Client: The target is a TIM barrel protein from Actinomycetes, possibly just one domain of it: ALFGNRIAGVDARVQDVLALENLRLAARAAARIDAQVVLEALNSIESPDYPIVSAAHAVRVIEEVGEPNLRFLCDLYHLARMGEDLFDVIATYADRIGHVQIADAPARSRPGTGTLDFEALFAALDTAGYDGWIGLEYLDPDNDWSWIA

The starting design is this minibinder: MRVSEDTELELLRSDDRGSVFRLTFRNSDGDVVSANIHVDGDRVSAVIPQKDVREFLERLEEAAPYIFN

Co-folded model of the target and the binder:
């Protein structure tokens, strides 16, 4: 990721300044070809060294960088693992979202097999005016049994 | 191959890095929708317009036996 993991022995403030400059440079380079850059918040359980683990933090970084084509990657799986209110995230940050990504929680499983209410989440995205893309990315270890048939 | 009357599945590529399928279906508005489904081990990914995601997920479940055999 463009923001990068924490490095032991380096002052976090120095790392943060460099990460912001790298994001700004990446966004400006992408703008020359009419492309976006997206910044994702991950969950700290699966990525313990990654510093951005909330929607609010990701959006603060985006605002600090200030480039119009740097947008929020709203990954509902990661935000759910961090215990965020997904409906509040969607309603609050909809105008910053460049991409939405989904998998069900807590196992990163196929939508419909976990705890997330995707019908309500899709309705929330509609109400917020999001008309972009949905990226599906999930793990399905149970599909291996299909070889029996 | 035809998965159902309005749904087709096509294997586009299969190698040691995984498989790519194209799922094609007619949505409730009458439009033809296509999406590529990438399968790499137990990881499944695809990108779909928000307006078609509900119907896509239904068709993915119908197609699953043919993708994961």
């Amino acid at each position: 990721a463009l923001f990068g993991n924490r490095i032991a022995g380096v002052d976090a403030r120095v790392q943060d300044v460099l990460a912001l400059e790298n994001l700004r440079l990446a966004a400006r380079a992408a703008a020359r070809i009419d492309a976006q850059v997206v910044l994702e918040a991950l969950n700290s359980i699966e990525s313990p060294d990654y510093p951005i683990v909330s929607a609010a933090h990701a959006v603060r970084v985006i605002e600090e960088v200030g480039e119009p084509n740097l947008r929020f990657l709203c990954d509902l799986y990661h935000l759910a693992r961090m215990g965020e209110d997904l409906f509040d995230v969607i309603a609050t940050y909809a105008d910053r979202i460049g991409h939405v990504q989904i998998a069900d929680a807590p196992a990163r499983s196929r939508p419909g097999t976990g705890t997330l209410d995707f019908e309500a989440l899709f309705a929330a995205l509609d109400t917020a005016g999001y008309d972009g893309w949905i990226g599906l990315e999930y793990l399905d270890p149970d599909n291996d049994w299909s070889w029996i048939a | 191959m035809r998965v159902s009357e309005d749904t087709e599945l096509e294997l586009l590529r299969s190698d040691d890095r995984g498989s790519v399928f194209r799922l094609t279906f007619r949505n409730s508005d009458g439009d033809v929708v296509s999406a590529n489904i990438h399968v790499d081990g137990d990881r499944v990914s695809a990108v779909i317009p928000q307006k078609d995601v509900r119907e896509f997920l239904e068709r993915l479940e119908e197609a699953a036996p043919y993708i994961f055999n």

Consultant: All the structures and binding outcomes here are computational estimates, and none has been measured.

Client: Does R54I in the binder sacrifice binding strength?

Consultant: No, predicted strength is preserved. R54, on the binder's helix, forms salt bridges with the target's E119 and D126 and rests against F122. Isoleucine keeps only the F122 contact, so the salt bridges appear dispensable. The starting design remains the baseline.

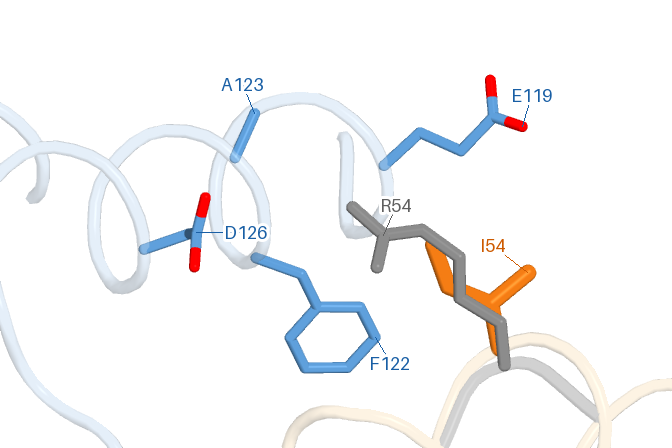
R54I near E119, F122 and D126, with the old side chain in gray, the new one in orange and target residues in blue. Dashes in these pictures mark polar contacts in a single prediction; the description keeps to bonds found in a majority of the models.

Client: Quick sanity check on V47A with L57Y: gain, loss, or wash?

Consultant: A large predicted loss. Strand position 47 still touches the target's W133. On the helix, L57 lies against the target's P111 and F122, whereas tyrosine hydrogen-bonds to the P111 backbone and leaves F122. The binder's Q50 and R54 also lose their polar links to target D126. Tyrosine may fit poorly, but this pair doesn't isolate it.

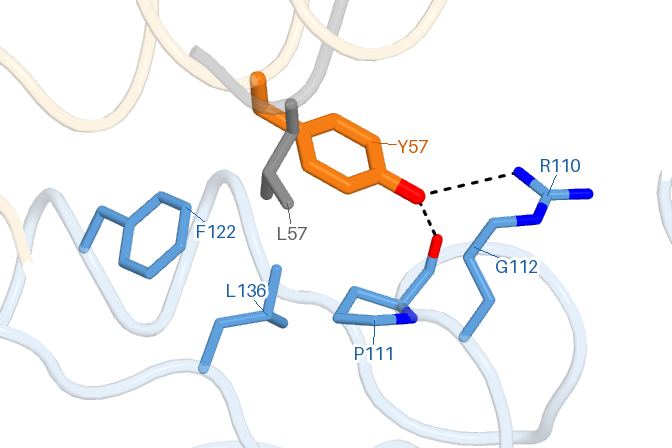
L57Y with target residues P111 and F122.

Client: Give me a call on Q50L: keep, cut, or indifferent?

Consultant: Keep; predicted binding improves. Q50, early in the helix, hydrogen-bonds to the target's D126 and F122 backbone. Leucine gives that up but nestles among F122, L125, D126, Y130 and I134, keeping the backbone bond to G132. This largely nonpolar pocket probably prefers a hydrocarbon to an amide. Q50L becomes the baseline.

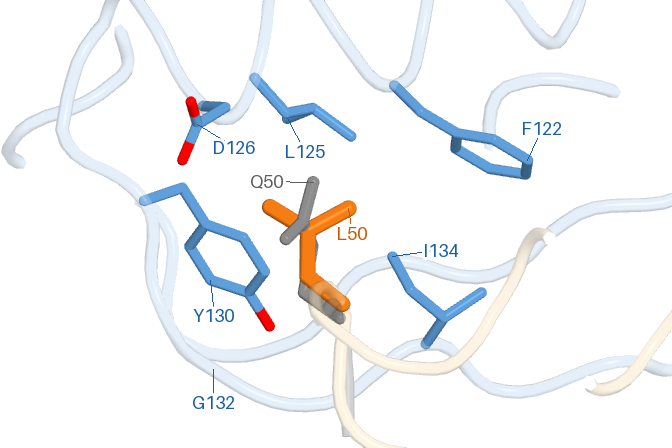
Q50L among the target's F122, L125, D126, Y130 and I134.

Client: Which better describes the D42N mutant: stronger than the baseline, or weaker?

Consultant: Neither; it is predicted to bind equivalently. This loop residue keeps its backbone hydrogen bond to the target's D140 and trades contact with P141 for L139. Its negative charge seems to matter little.

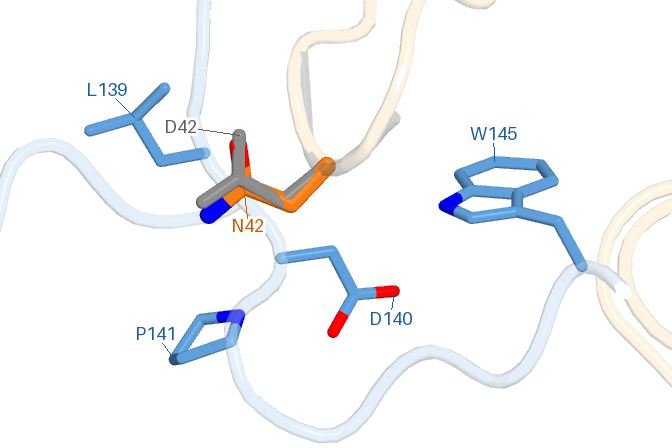
D42N beside the target's L139, D140 and P141.

Client: Could D42L with V47A boost affinity for the target?

Consultant: No, predicted binding stays level. L42 keeps the backbone bond and leans on the target's D140 and P141, while A47 still reaches W133. With V47A tolerated here, L57Y becomes the likelier cause of the earlier loss.

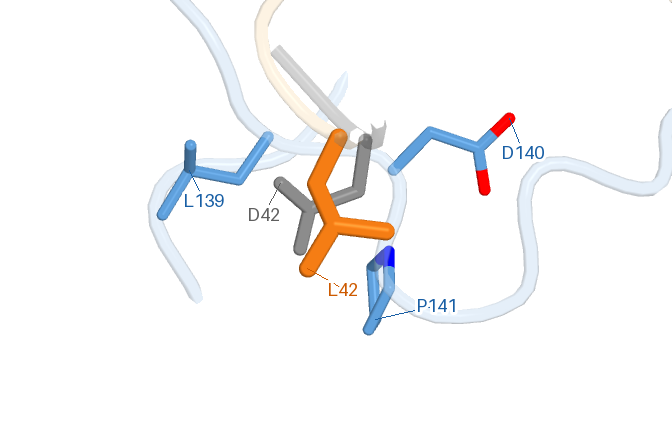
D42L with target residues D140 and P141.

Client: Does S45T cost any binding strength?

Consultant: No, it holds in the prediction. Serine and threonine both sit against the target's E137. Threonine generally suits strands, but its extra methyl brings no evident benefit, so the baseline is still Q50L alone.

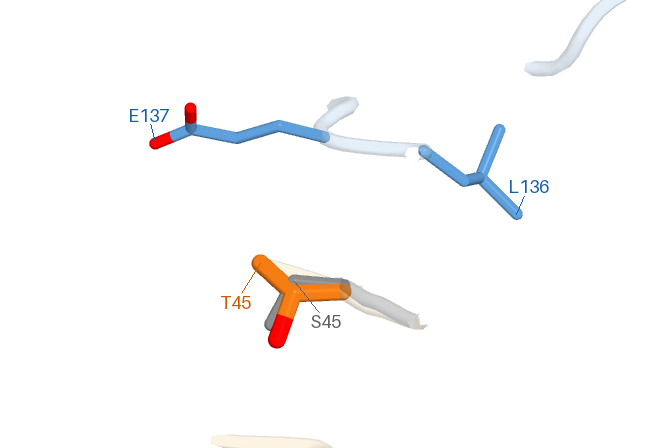
S45T next to the target's L136 and E137.

Client: R43E together with A46P: gain, loss, or wash?

Consultant: A loss, and a large one as modelled. Strand residue 43 leaves the target's L139 and puts a negative charge near E137. P46 keeps a backbone bond to the target's L136, but proline lacks an amide hydrogen and generally suits strand pairing poorly. Either mutation could be responsible.

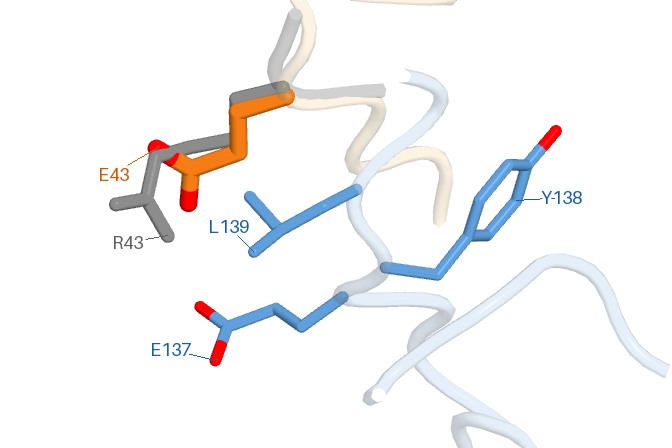
R43E near the target's E137 and L139.

Client: What's your call on D42T with R43K: keep, cut, or indifferent?

Consultant: Indifferent; computed binding is flat. T42 preserves the backbone bond to the target's D140. K43 still touches L139, forms a salt bridge with E137 and avoids arginine's closeness to the target's positive R108. That sounds favorable, yet the pair gains nothing overall.

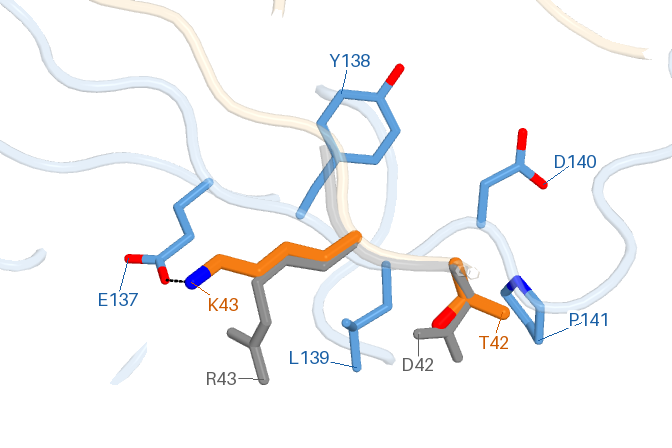
D42T and R43K along the target's E137, L139, D140 and P141.

Client: Is the A46W mutant a stronger binder than the baseline, or a weaker one?

Consultant: A much weaker one, by prediction. Tryptophan keeps alanine's backbone bond to the target's L136 and adds packing there, but binder L57 loses the target's P111 and F122, and binder S45 loses E137. I infer that the bulky ring pushes the helix out of place.

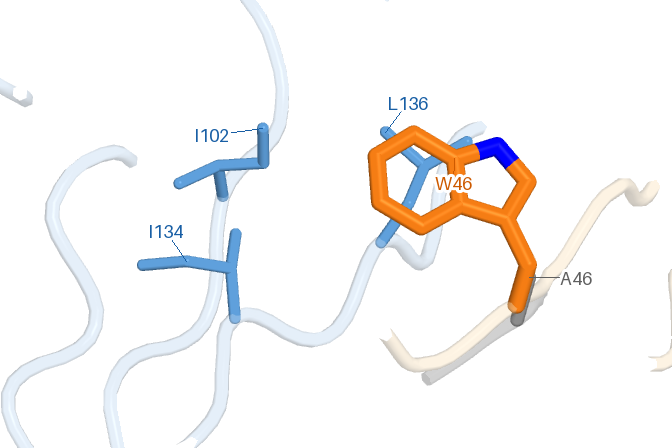
A46W with target residues I102, I134 and L136.

Client: Could V47N plus F68S raise affinity?

Consultant: No, it is expected to stay level. N47 touches the target's W133 as valine does. At the helix's far end, F68 contacts the target's N143 and W147, while serine only grazes D140. That aromatic contact appears nonessential on this baseline.

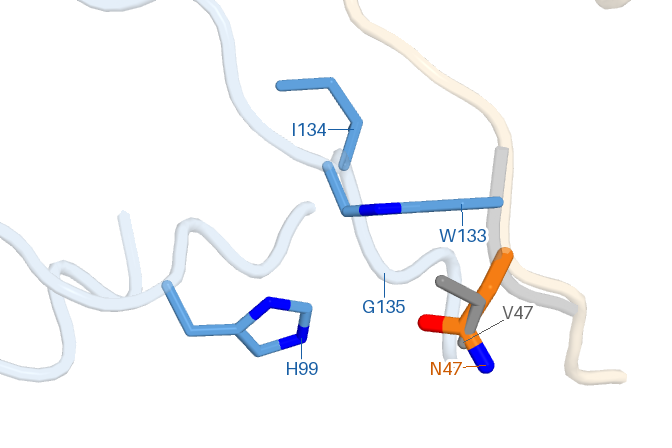
V47N beside the target's W133.

Client: Does D42H with V47L sacrifice strength?

Consultant: No, modelled strength is unchanged. H42 keeps the backbone bond to the target's D140 and exchanges P141 contact for a hydrogen bond to N143. L47 stays on W133. Both positions look permissive, and neither mutation is carried forward.

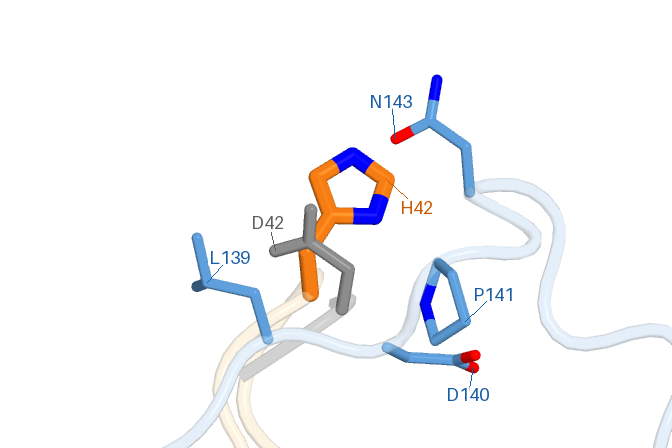
D42H with target residues D140, P141 and N143.

Client: Quick check on S45V with V53F: gain, loss, or wash?

Consultant: The prediction is a heavy loss. V45 stays against the target's E137. Helix residue V53 fits against the target's F122 and I134; phenylalanine also reaches I102 and L136, but binder L57 comes away from P111 and F122. This resembles A46W and suggests crowding, though V53F isn't tested alone.

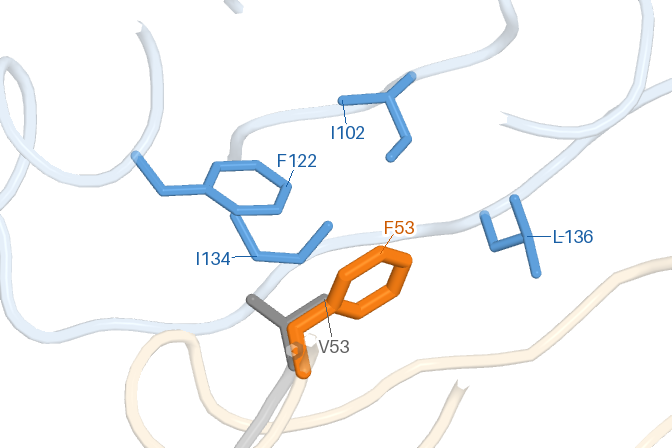
V53F among the target's I102, F122, I134 and L136.

Client: Keep, cut, or indifferent on R43F with V47Q?

Consultant: Indifferent; predicted binding doesn't move. F43 spreads over the target's E137, Y138 and L139, and Q47 maintains contact with W133. Position 43 apparently needs no positive charge.

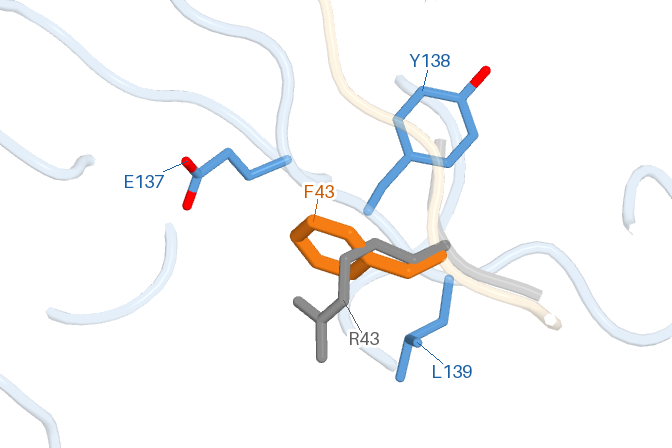
R43F against the target's E137, Y138 and L139.

Client: Which describes V47M better: stronger or weaker than the baseline?

Consultant: Neither; the two are predicted to be equivalent. Methionine lies on the target's W133 just as valine does. Small, polar and long side chains all manage this, which suggests a loose contact rather than a fitted pocket.

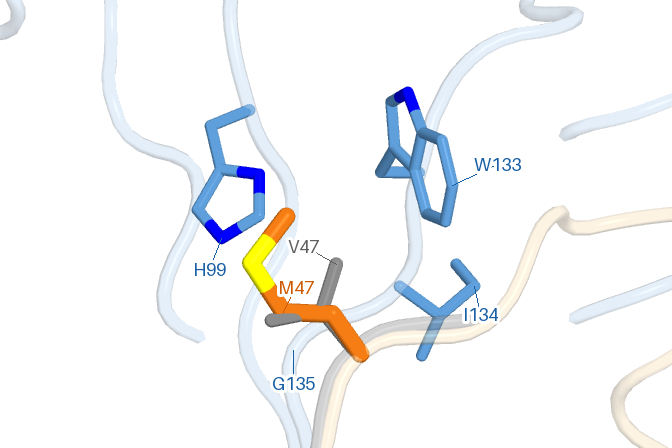
V47M next to the target's W133.

Client: Could R54Q boost binding?

Consultant: No, it likely stays level in the model. Glutamine loses the salt bridge to the target's E119 and only brushes F118, E119 and F122. As with R54I, the charge seems optional. The baseline remains Q50L.

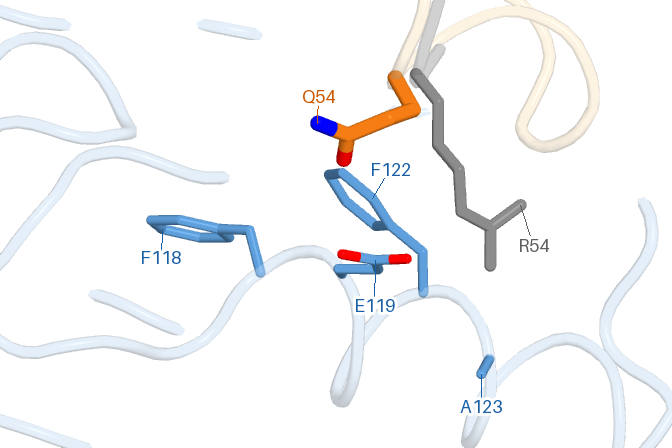
R54Q near the target's F118, E119 and F122.

Client: Does S45F with A46L give up binding strength?

Consultant: Yes, a great deal is predicted to be lost. F45 still meets the target's E137, and L46 keeps its backbone bond while packing against L136. The contacts don't explain the drop. Crowding at 46 would fit the A46W result, but F45 may contribute.

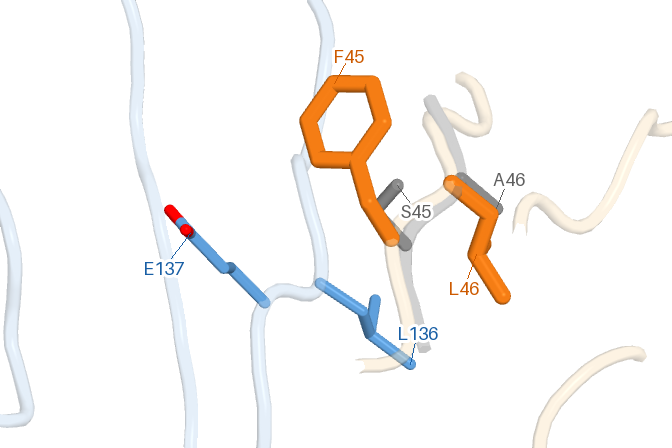
A46L and S45F with target residues L136 and E137.

Client: Sanity check on D42N with L60F: gain, loss, or wash?

Consultant: A predicted gain. N42 adds another hydrogen bond to the target's D140 backbone. On the helix, L60 scarcely reaches the target's L136 and Y138, whereas phenylalanine settles against Y138. Binder F68 also shifts from the target's N143 to I148. Since D42N alone is neutral, the ring closing that gap is the likelier cause, though the two may cooperate. Both join Q50L in the baseline.

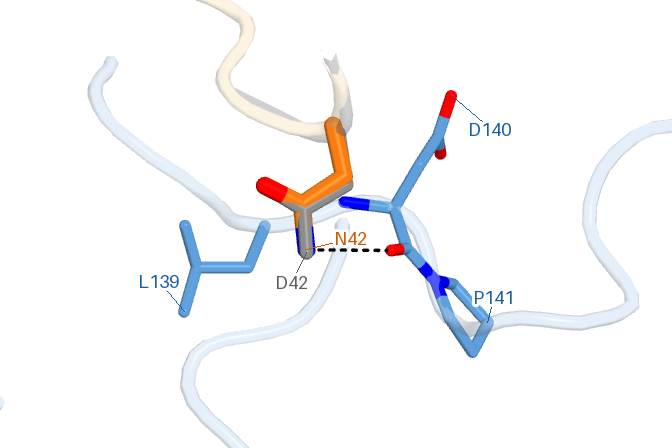
D42N alongside the target's L139, D140 and P141.

Client: Your call on I48K with V53A: keep, cut, or indifferent?

Consultant: Cut; predicted binding worsens sharply. Strand residue K48 retains the backbone bond to the target's I134, and A53 still touches F122 and I134, but binder R54 loses F122 and binder F68 loses I148. A charge near nonpolar surface or an underfilled space at 53 could be the cause; this mutant can't separate them.

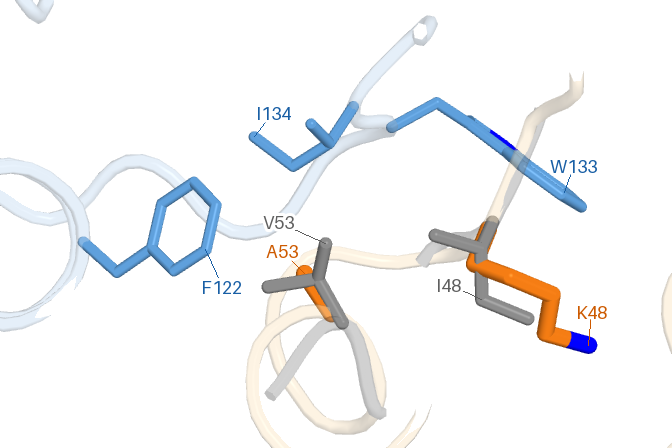
V53A and I48K with target residues F122, W133 and I134.

Client: Is the E61M mutant stronger than the baseline, or weaker?

Consultant: Neither; its computed binding is about equal. Helix residue E61 forms a salt bridge with the target's R110, while methionine lies against R110 and W147. The packing may offset the lost charge pair. The baseline keeps E61.

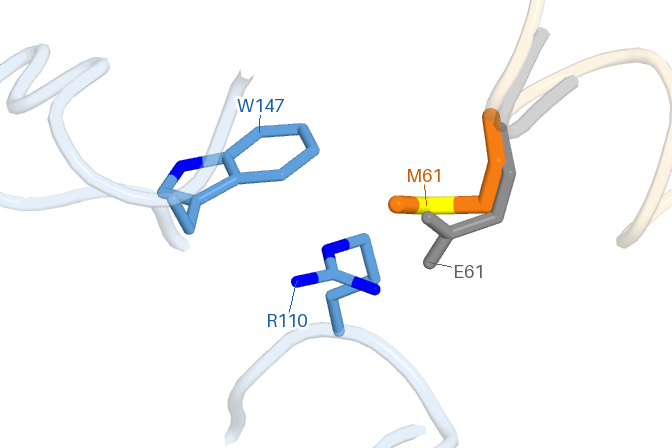
E61M beside the target's R110 and W147.

Client: Which design is best overall?

Consultant: The one carrying D42N, Q50L and L60F, predicted to bind far better than the start, with a confidently modelled interface: MRVSEDTELELLRSDDRGSVFRLTFRNSDGDVVSANIHVDGNRVSAVIPLKDVREFLERFEEAAPYIFN

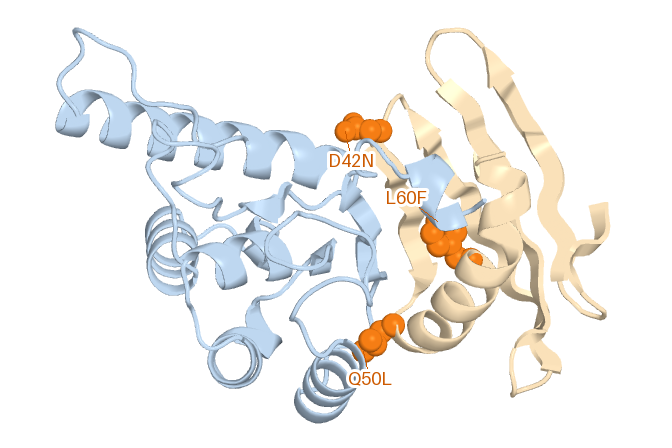
The final complex, with the target in pale blue, the binder in pale orange and side chains that differ from the start as orange spheres.

Client: So what does this target want from a binder?

Consultant: The predictions favor an edge strand backed by a closely fitting, nonpolar helix face. Binder positions 42, 44, 46 and 48 pair through their backbones with the target's D140, Y138, L136 and I134. On the helix, they favor leucine at 50 in the pocket formed by the target's F122, L125, Y130 and I134, valine at 53, leucine at 57 against F122, and probably phenylalanine at 60 against Y138.

Binder positions 42, 47 and 54 accept varied side chains, 43 takes lysine or phenylalanine, and 45 takes threonine. The salt bridges from 54 and 61 appear optional.

The predictions favor keeping alanine at 46, where tryptophan alone is very costly. Other large predicted losses come from paired mutations, so the warnings are less certain: avoid proline or leucine at 46, resizing 53, tyrosine at 57, lysine at 48, glutamate at 43, and valine or phenylalanine at 45. Added bulk seems to help where it fills a gap and to hurt where it displaces neighboring contacts.